Substitutions in a minibinder against a Pseudomonadota short-chain dehydrogenase

Target sequence: MDLGLEGRTAVVVGASKGIGRGIARALAAEGCNLFLLARNAEELAATARAITEEFGVSATPIAADVSDTASVSAAAAAVRAKVPEINILATSVGTAIRRQDRTITWSDADWQADIDIKVTGILRVIREFEGMIATDGSGRIVNITGASGLMTWMPALNYGMNNAAMIHASGYLAADMADRGITVNTVVPGIIGTEWREGWAGGMAGDQDKEDWLGEFCGGKGIIARRWGKVEEIGDAVAFLASDRASYITGTRMVVDGGLTANIR

Starting binder sequence: MKQEIMRINDDHKVLVTLYDNGFEVEFYVEDGDEDGEGLFYSMPYDAEVRALDDDQLKARIRKKIGNPKFIDFIVENR

The predicted pose of the binder on its target:
Amino acid sequence: MDLGLEGRTAVVVGASKGIGRGIARALAAEGCNLFLLARNAEELAATARAITEEFGVSATPIAADVSDTASVSAAAAAVRAKVPEINILATSVGTAIRRQDRTITWSDADWQADIDIKVTGILRVIREFEGMIATDGSGRIVNITGASGLMTWMPALNYGMNNAAMIHASGYLAADMADRGITVNTVVPGIIGTEWREGWAGGMAGDQDKEDWLGEFCGGKGIIARRWGKVEEIGDAVAFLASDRASYITGTRMVVDGGLTANIR
Amino acid sequence: MKQEIMRINDDHKVLVTLYDNGFEVEFYVEDGDEDGEGLFYSMPYDAEVRALDDDQLKARIRKKIGNPKFIDFIVENR
């Protein structure tokens, strides 16, 4: 299937590692030229170089902090200086889960800082970039959220609440942008096996076969597939939603979770 | 309730929480930059589990969590 993405321009926020890097790689594999935004300039530059070497596309790193309006405005200006428009805005920004802290006991400042990254930070990014998004029917906004927004299986109130807010926001943003031919969707991942998580699973398995241990762990979580997802599998969902093949898909949530949430949908 | 932070390899720690009715082992990151969604394991102590002796309980836990570094801690404190 040809997704029609060759030569298109994408901005990927949270692109230095994990799911965000998987999104960037999937779009690059489809021939997109990229602007990569994240806080860690060194990791981001390394990611950008690796993508250009592997896929032969343009990948421009731009350090940015989504919690800082001036930082996001400067990043948008830097993109504007290089291209008159973008086709795709994809966001994958998360905060650490700190179950040990009982988030209901957090200060207002702690809550505000968390919301400023996961909720208002993403909305700020969309606000600062929407004027650059193509209005010829190729415009796409895709936000990564998480299964904790659909179910209460993790005792991390902040994480679940913020994901639920962003999942719901997709419909409102889609309605707001419909007259400009821009679609707005969210991807809702389940448990995804990043490199860090593969190391964690190895430590938990100990001297057991890691893949057997992982199958039991994921099955015990209620993941029908009995494995965690790959960052590439999230990237592929984003690439599809960003494509001409998804022109009638807007305001939706695409659950990519190996069946983790199947009993609650 | 009793908690212990235990190292499981060079780069990873877990938080072991012991309850009267079970235990939980979860991913622990002091200043983590990694999403912890879904990274825990729990085992309730039902009537069958409560009837196990220490060696039987260790064997049960090992089938689910193969790392011996904290199995003794869990069993000794049930």
């Amino acid at each position: 299937m040809d997704l029609g993405l060759e030569g298109r321009t994408a901005v990927v926020v949270g692109a230095s590692k994990g799911i965000g890097r998987g999104i960037a790689r999937a779009l690059a594999a489809e021939g997109c030229n990229l602007f990569l935004l994240a806080r860690n300039a060194e990791e981001l530059a390394a990611t950008a170089r690796a993508i250009t070497e592997e896929f032969g596309v343009s990948a421009t790193p731009i350090a940015a902090d989504v919690s800082d309006t001036a930082s996001v405005s400067a990043a948008a200006a830097a993109v504007r200086a290089k291209v008159p428009e973008i086709n795709i805005l994809a966001t994958s920004v998360g905060t650490a889960i700190r179950r040990q802290d009982r988030t209901i006991t957090w200060s207002d400042a702690d809550w505000q800082a968390d919301i400023d990254i996961k909720v208002t930070g993403i909305l700020r990014v969309i606000r600062e970039f929407e004027g650059m998004i193509a209005t010829d029917g190729s415009g796409r906004i895709v936000n990564i959220t998480g299964a904790s927004g659909l179910m209460t299986w993790m005792p991390a109130l902040n994480y679940g609440m913020n994901n639920a807010a962003m999942i719901h926001a997709s419909g409102y943003l889609a309605a707001d942008m419909a007259d400009r031919g821009i679609t707005v969707n969210t991807v809702v991942p389940g448990i995804i096996g990043t490199e860090w998580r593969e190391g964690w699973a190895g430590g938990m398995a100990g001297d057991q076969d890691k893949e057997d241990w992982l199958g039991e762990f994921c099955g015990g979580k209620g993941i029908i597939a009995r494995r965690w997802g790959k960052v590439e599998e999230i990237g592929d969902a984003v690439a599809f939603l960003a494509s001409d093949r998804a022109s009638y898909i807007t305001g939706t949530r695409m659950v990519v979770d190996g069946g983790l949430t199947a009993n609650i949908r | 309730m009793k908690q212990e932070i235990m190292r499981i390899n060079d780069d990873h720690k877990v938080l072991v929480t012991l309850y009267d009715n079970g235990f939980e082992v979860e991913f622990y990151v002091e200043d983590g930059d990694e999403d912890g969604e879904g990274l825990f394991y729990s085992m309730p102590y039902d009537a069958e589990v409560r009837a196990l002796d220490d060696d039987q309980l260790k064997a049960r836990i090992r089938k689910k969590i193969g790392n011996p570094k904290f199995i003794d801690f869990i069993v000794e404190n049930r």

The target is a short-chain dehydrogenase from Pseudomonadota. The site centers on a helical stretch, where W196, W200 and M204 offer nonpolar surface, R197 supplies a positive charge, and G199 and G203 leave the backbone accessible. Around it lie target residues K17, Q100, S148, W153, Y159, D207, W213, F217 and K221. The binder has 78 residues, so all higher numbers refer to the target. Every structure and outcome described here is computed, and none comes from an experiment.

Mutant 1 carries H12F, in the binder's second strand. H12 rests against W196, G199 and W200 and hydrogen-bonds to the backbone of W196 and W200. Predicted affinity is lower than for the starting design, which is retained. The phenylalanine cannot be placed reliably, so its contacts are unknown. Its ring cannot form the hydrogen bonds that histidine makes, which may account for the loss.

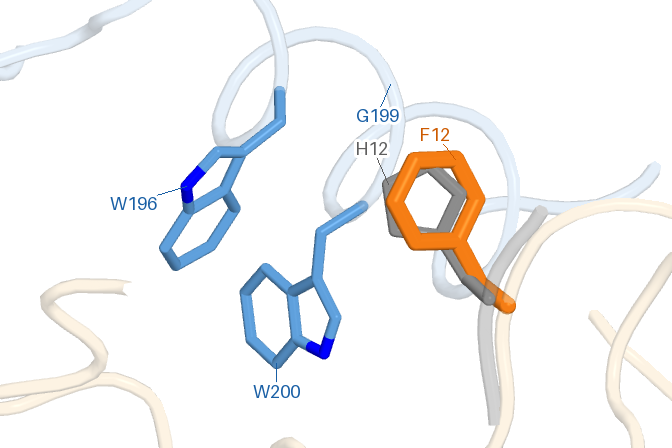
H12F beside target W196, G199 and W200, with the old side chain in gray, the new one in orange and target residues in blue. Here and below, any dashes link polar atoms that lie close in one sampled model; a bond that most other predictions lack is treated as absent in the text.

Mutant 2 carries Y41V, in the fourth strand, where the tyrosine has no consistent contact with the target. The modelled interface improves, and this becomes the best design so far. V41 lies against M204 and F217. A compact, β-branched side chain suits a strand and probably fits this nonpolar patch more readily than a long ring with a polar tip.

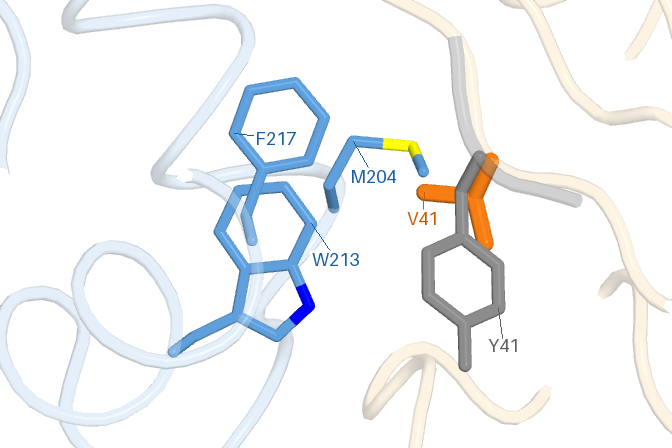
Y41V with target M204, W213 and F217.

Mutant 3 carries V14F, in the second strand. V14 only grazes W200 and M204. Predicted affinity is essentially unchanged, and valine stays. F14 packs against W200, G203 and M204, but binder H12 loses its hydrogen bonds to the target backbone and binder I8 loses contact with M204. The added packing appears to be offset by disturbance of its neighbors.

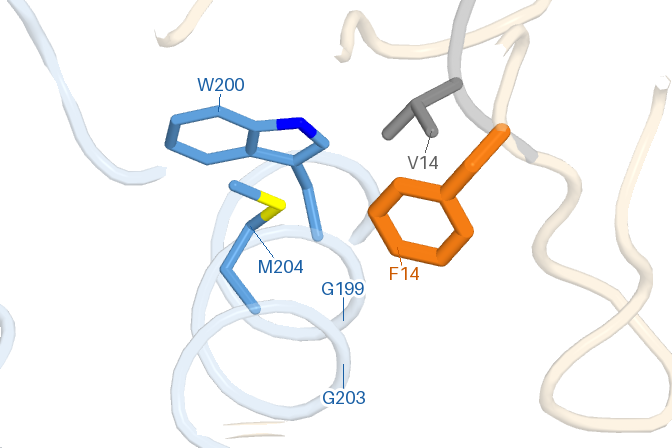
V14F with target G199, W200, G203 and M204.

Mutant 4 carries G36T, in the binder's acidic loop, where the glycine makes marginal contact with I97 and R197. It scores about level with the best design so far and is set aside. The threonine remains just as peripheral to those residues, while binder L39 loses contact with F217. In this background the added side chain seems to find little to engage.

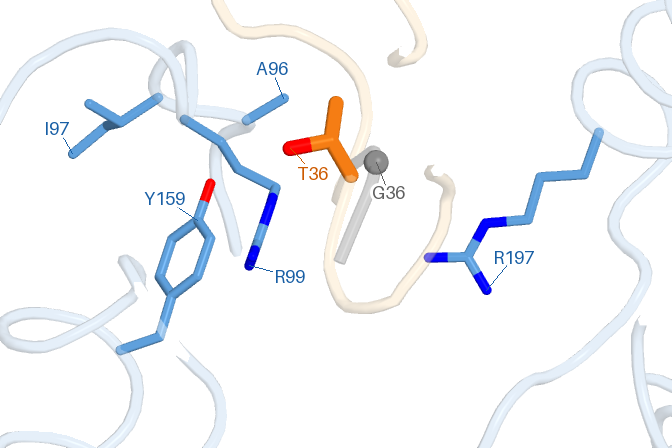
G36T with target A96, I97, R99, Y159 and R197.

Mutant 5 carries L39F. This binder loop leucine nestles against R197, W200 and F217. The substitution is disfavored by the calculation, and leucine is kept. F39 reaches I191 and still touches R197, but leaves W200 and F217. Target M204 also loses its packing with binder V41 and its backbone hydrogen bond with binder G66, suggesting that the larger, rigid ring shifts the binder on the helix.

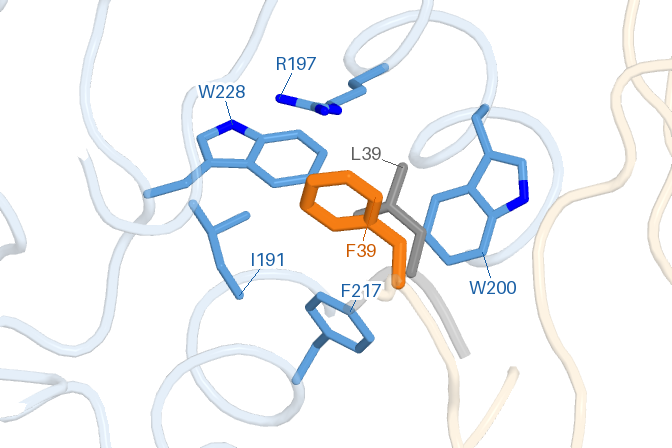
L39F with target I191, R197, W200, F217 and W228.

Mutant 6 carries H12Q+F40T. Binder H12 is hydrogen-bonded to the W196 and W200 backbone, while binder F40 lies against R99 and bonds to K221 through its own backbone. The pair scores below the best design so far and is dropped. Q12 reproduces the histidine's contacts, and T40 keeps the K221 bond but not the R99 packing. Elsewhere in the binder, E24 loses a salt bridge to R99, V41 parts from M204, and hydrogen bonds rearrange around K64, I65 and N67. These indirect changes may matter, but neither substitution can be blamed alone.

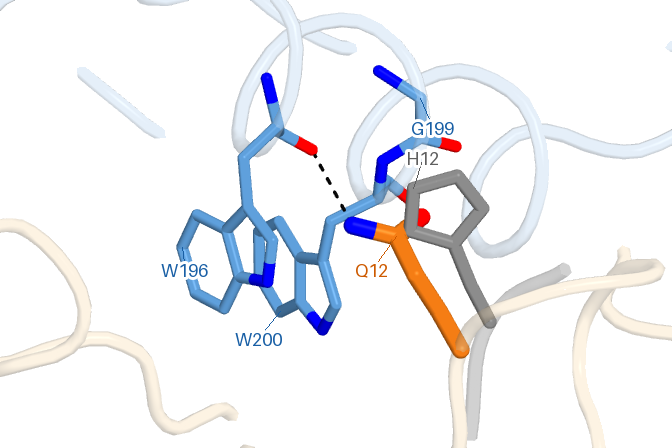
H12Q with target W196, G199 and W200.

Mutant 7 carries F27P, at the end of the third strand, where the phenylalanine contacts W196 and W200. Predicted affinity is higher, so F27P joins Y41V in the best design so far. P27 touches only W200, yet the binder loop that follows gains contacts: the G32 backbone bonds to target K17, D33 meets W196, and E34 meets T194. Proline restricts the backbone, and it may help by steering this loop toward the target.

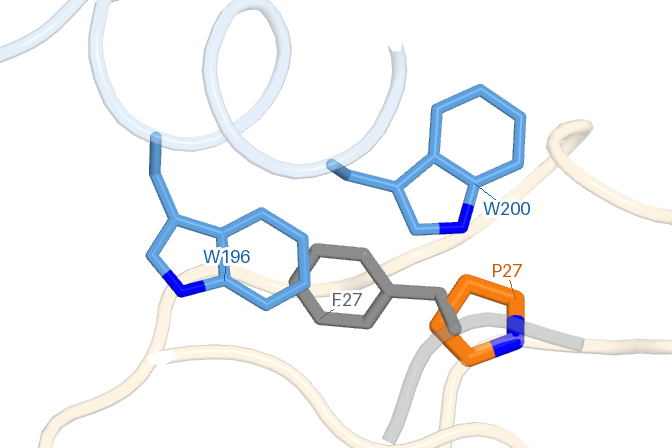
F27P with target W196 and W200.

Mutant 8 carries H12Y, replacing the histidine that lies along W196, G199 and W200. The modelled interface deteriorates, and H12 is retained. Y12 preserves the packing and the hydrogen bond to the W196 backbone, but not the bond to W200. Binder N9 also loses its bond to G199, and the acidic loop exchanges some contacts. Tyrosine is probably too long to reproduce the histidine's polar geometry.

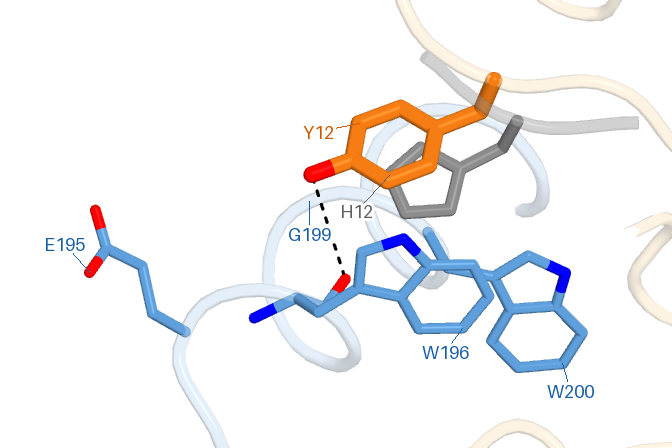
H12Y with target E195, W196, G199 and W200.

Mutant 9 carries V29M+D35Q, both in the acidic loop. V29 brushes A96, I97, R98 and W196, while D35 holds R197 through a salt bridge and a backbone hydrogen bond. The calculation shows no clear preference, and neither substitution is carried forward. M29 settles against W196, and Q35 keeps the backbone bond but, being neutral, gives up the salt bridge. A gain and a loss may cancel, or both may be unimportant.

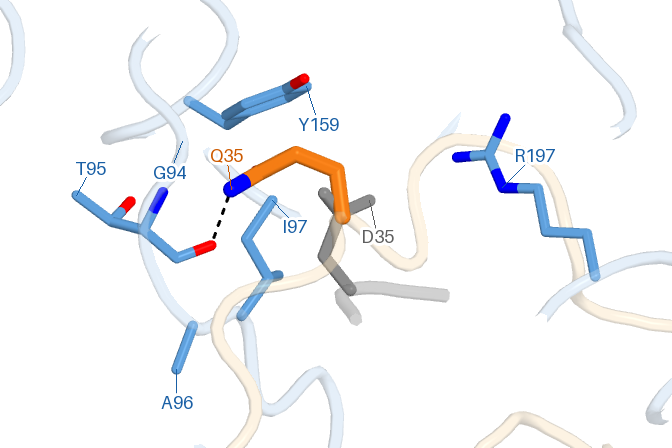
D35Q with target G94, T95, A96, I97, Y159 and R197.

Mutant 10 carries G36T+F40T. At this stage binder G36 scarcely reaches R197, and binder F40 bonds to K221 through its backbone. This mutant is expected to be a stronger binder, and both substitutions are kept. T36 packs against W196, and T40 preserves the K221 bond. Binder V29 now also contacts W196, and binder D33 and E34 form salt bridges with target K17 as some earlier loop contacts lapse. G36T alone was neutral in mutant 4, so the benefit could come from F40T, from the pairing, or from a loop already reshaped by P27.

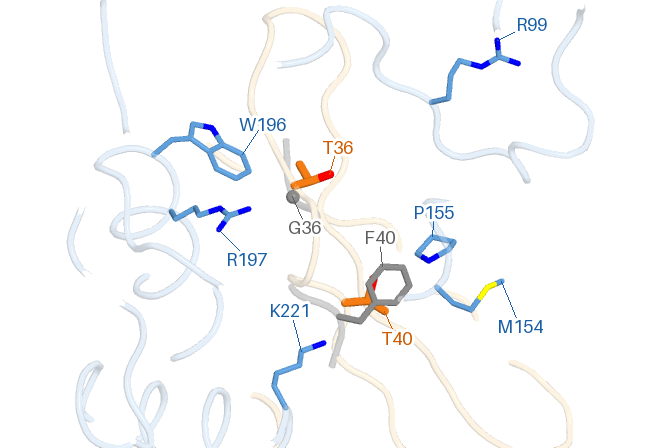
G36T+F40T with target R99, M154, P155, W196, R197 and K221.

Mutant 11 carries L15T, in the second strand, where the leucine now only skims Q100. Predicted affinity stays about the same, and L15 remains. T15 has no persistent contact with the target, consistent with an edge position that contributes little.

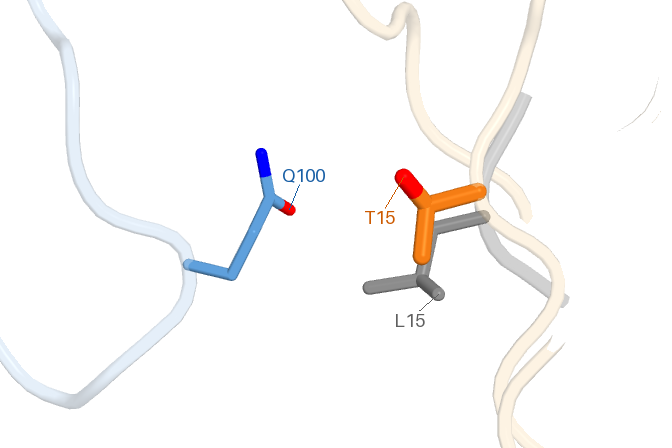
L15T with target Q100.

Mutant 12 carries H12Y, this time with T36 and T40 present. H12 still packs along W196, G199 and W200 and hydrogen-bonds to both tryptophans. The calculation disfavors the change, leaving the best design so far in place. As in mutant 8, tyrosine lacks the bond to the W200 backbone and binder N9 lets go of G199. Here binder V41 also loses M204. The recurrence points to a local misfit that the altered loop does not relieve.

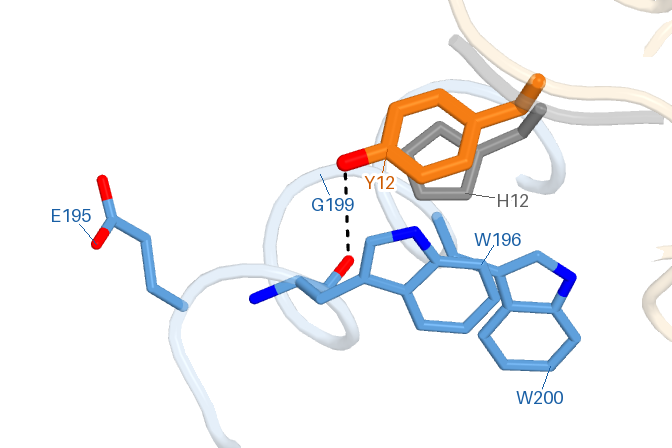
H12Y with target E195, W196, G199 and W200.

Mutant 13 carries H12Y+E37D. H12 has the contacts just described, and binder E37 hydrogen-bonds to S148, lies against W153 and Y159, and bonds to R197 through its backbone. The result is expected to be a weaker binder and is not kept. The bonds from binder position 12 to W200 and from N9 to G199 disappear again. D37 retains Y159 and R197 but loses S148 and W153, plausibly because it is one methylene shorter. Since H12Y is disfavored by itself, the separate effect of E37D is unresolved.

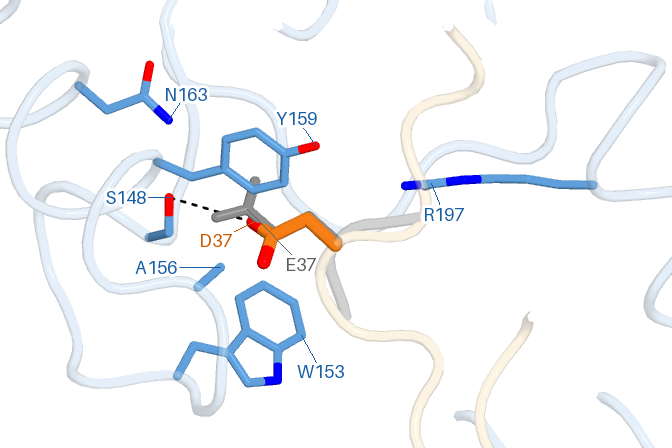
E37D with target S148, W153, A156, Y159, N163 and R197.

Mutant 14 carries F70L, in the binder's third helix, where the phenylalanine leans on M204. It scores above the best design so far and is adopted. L70 makes only glancing contact with M204, and no new interactions appear elsewhere, so the contacts do not explain the gain.

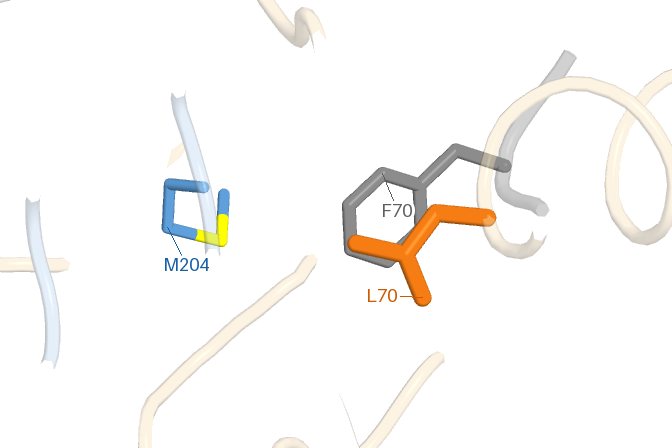
F70L with target M204.

The best design overall is mutant 14, which carries F27P+G36T+F40T+Y41V+F70L. It scores far above the starting design, and its interface is predicted with confidence.

Final binder sequence: MKQEIMRINDDHKVLVTLYDNGFEVEPYVEDGDEDTEGLTVSMPYDAEVRALDDDQLKARIRKKIGNPKLIDFIVENR

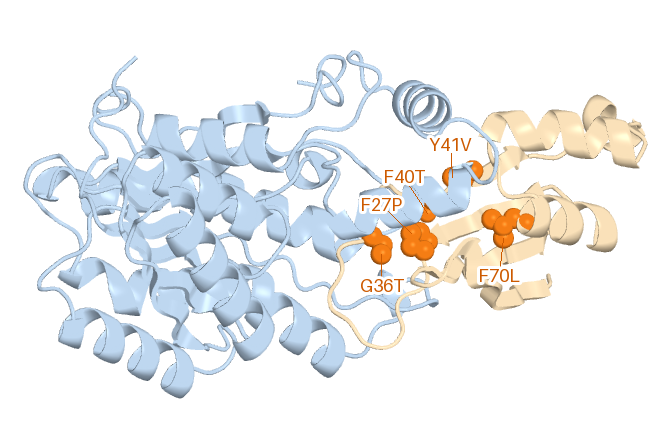
The final complex, with the target in pale blue, the binder in pale orange and the side chains that differ from the start as orange spheres.

Against this target, the predictions favor a binder that covers the helix from W196 to M204 and hydrogen-bonds to its exposed backbone. Histidine is preferred at binder position 12, where it combines packing with backbone bonds, supported by N9, G66 and N67. Moderately sized aliphatic side chains suit the nonpolar surface: binder L39 against W200 and F217, V41 against M204 and F217, and I8, V25 and I65 around M204. Leucine is also favored over phenylalanine at position 70.

Along the binder's acidic loop, the predictions favor proline at 27 and threonines at 36 and 40 taken together. The favored design pairs D33 and E34 with target K17 and D35 with R197, although the charge at 35 may be dispensable, and extends E37 to S148, W153 and Y159. The main thing to avoid is added aromatic bulk. Phenylalanine or tyrosine at 12, phenylalanine at 27, 39 or 70, and tyrosine at 41 all give lower predicted affinity than the smaller residues retained there, while phenylalanine at 14 brings no net gain.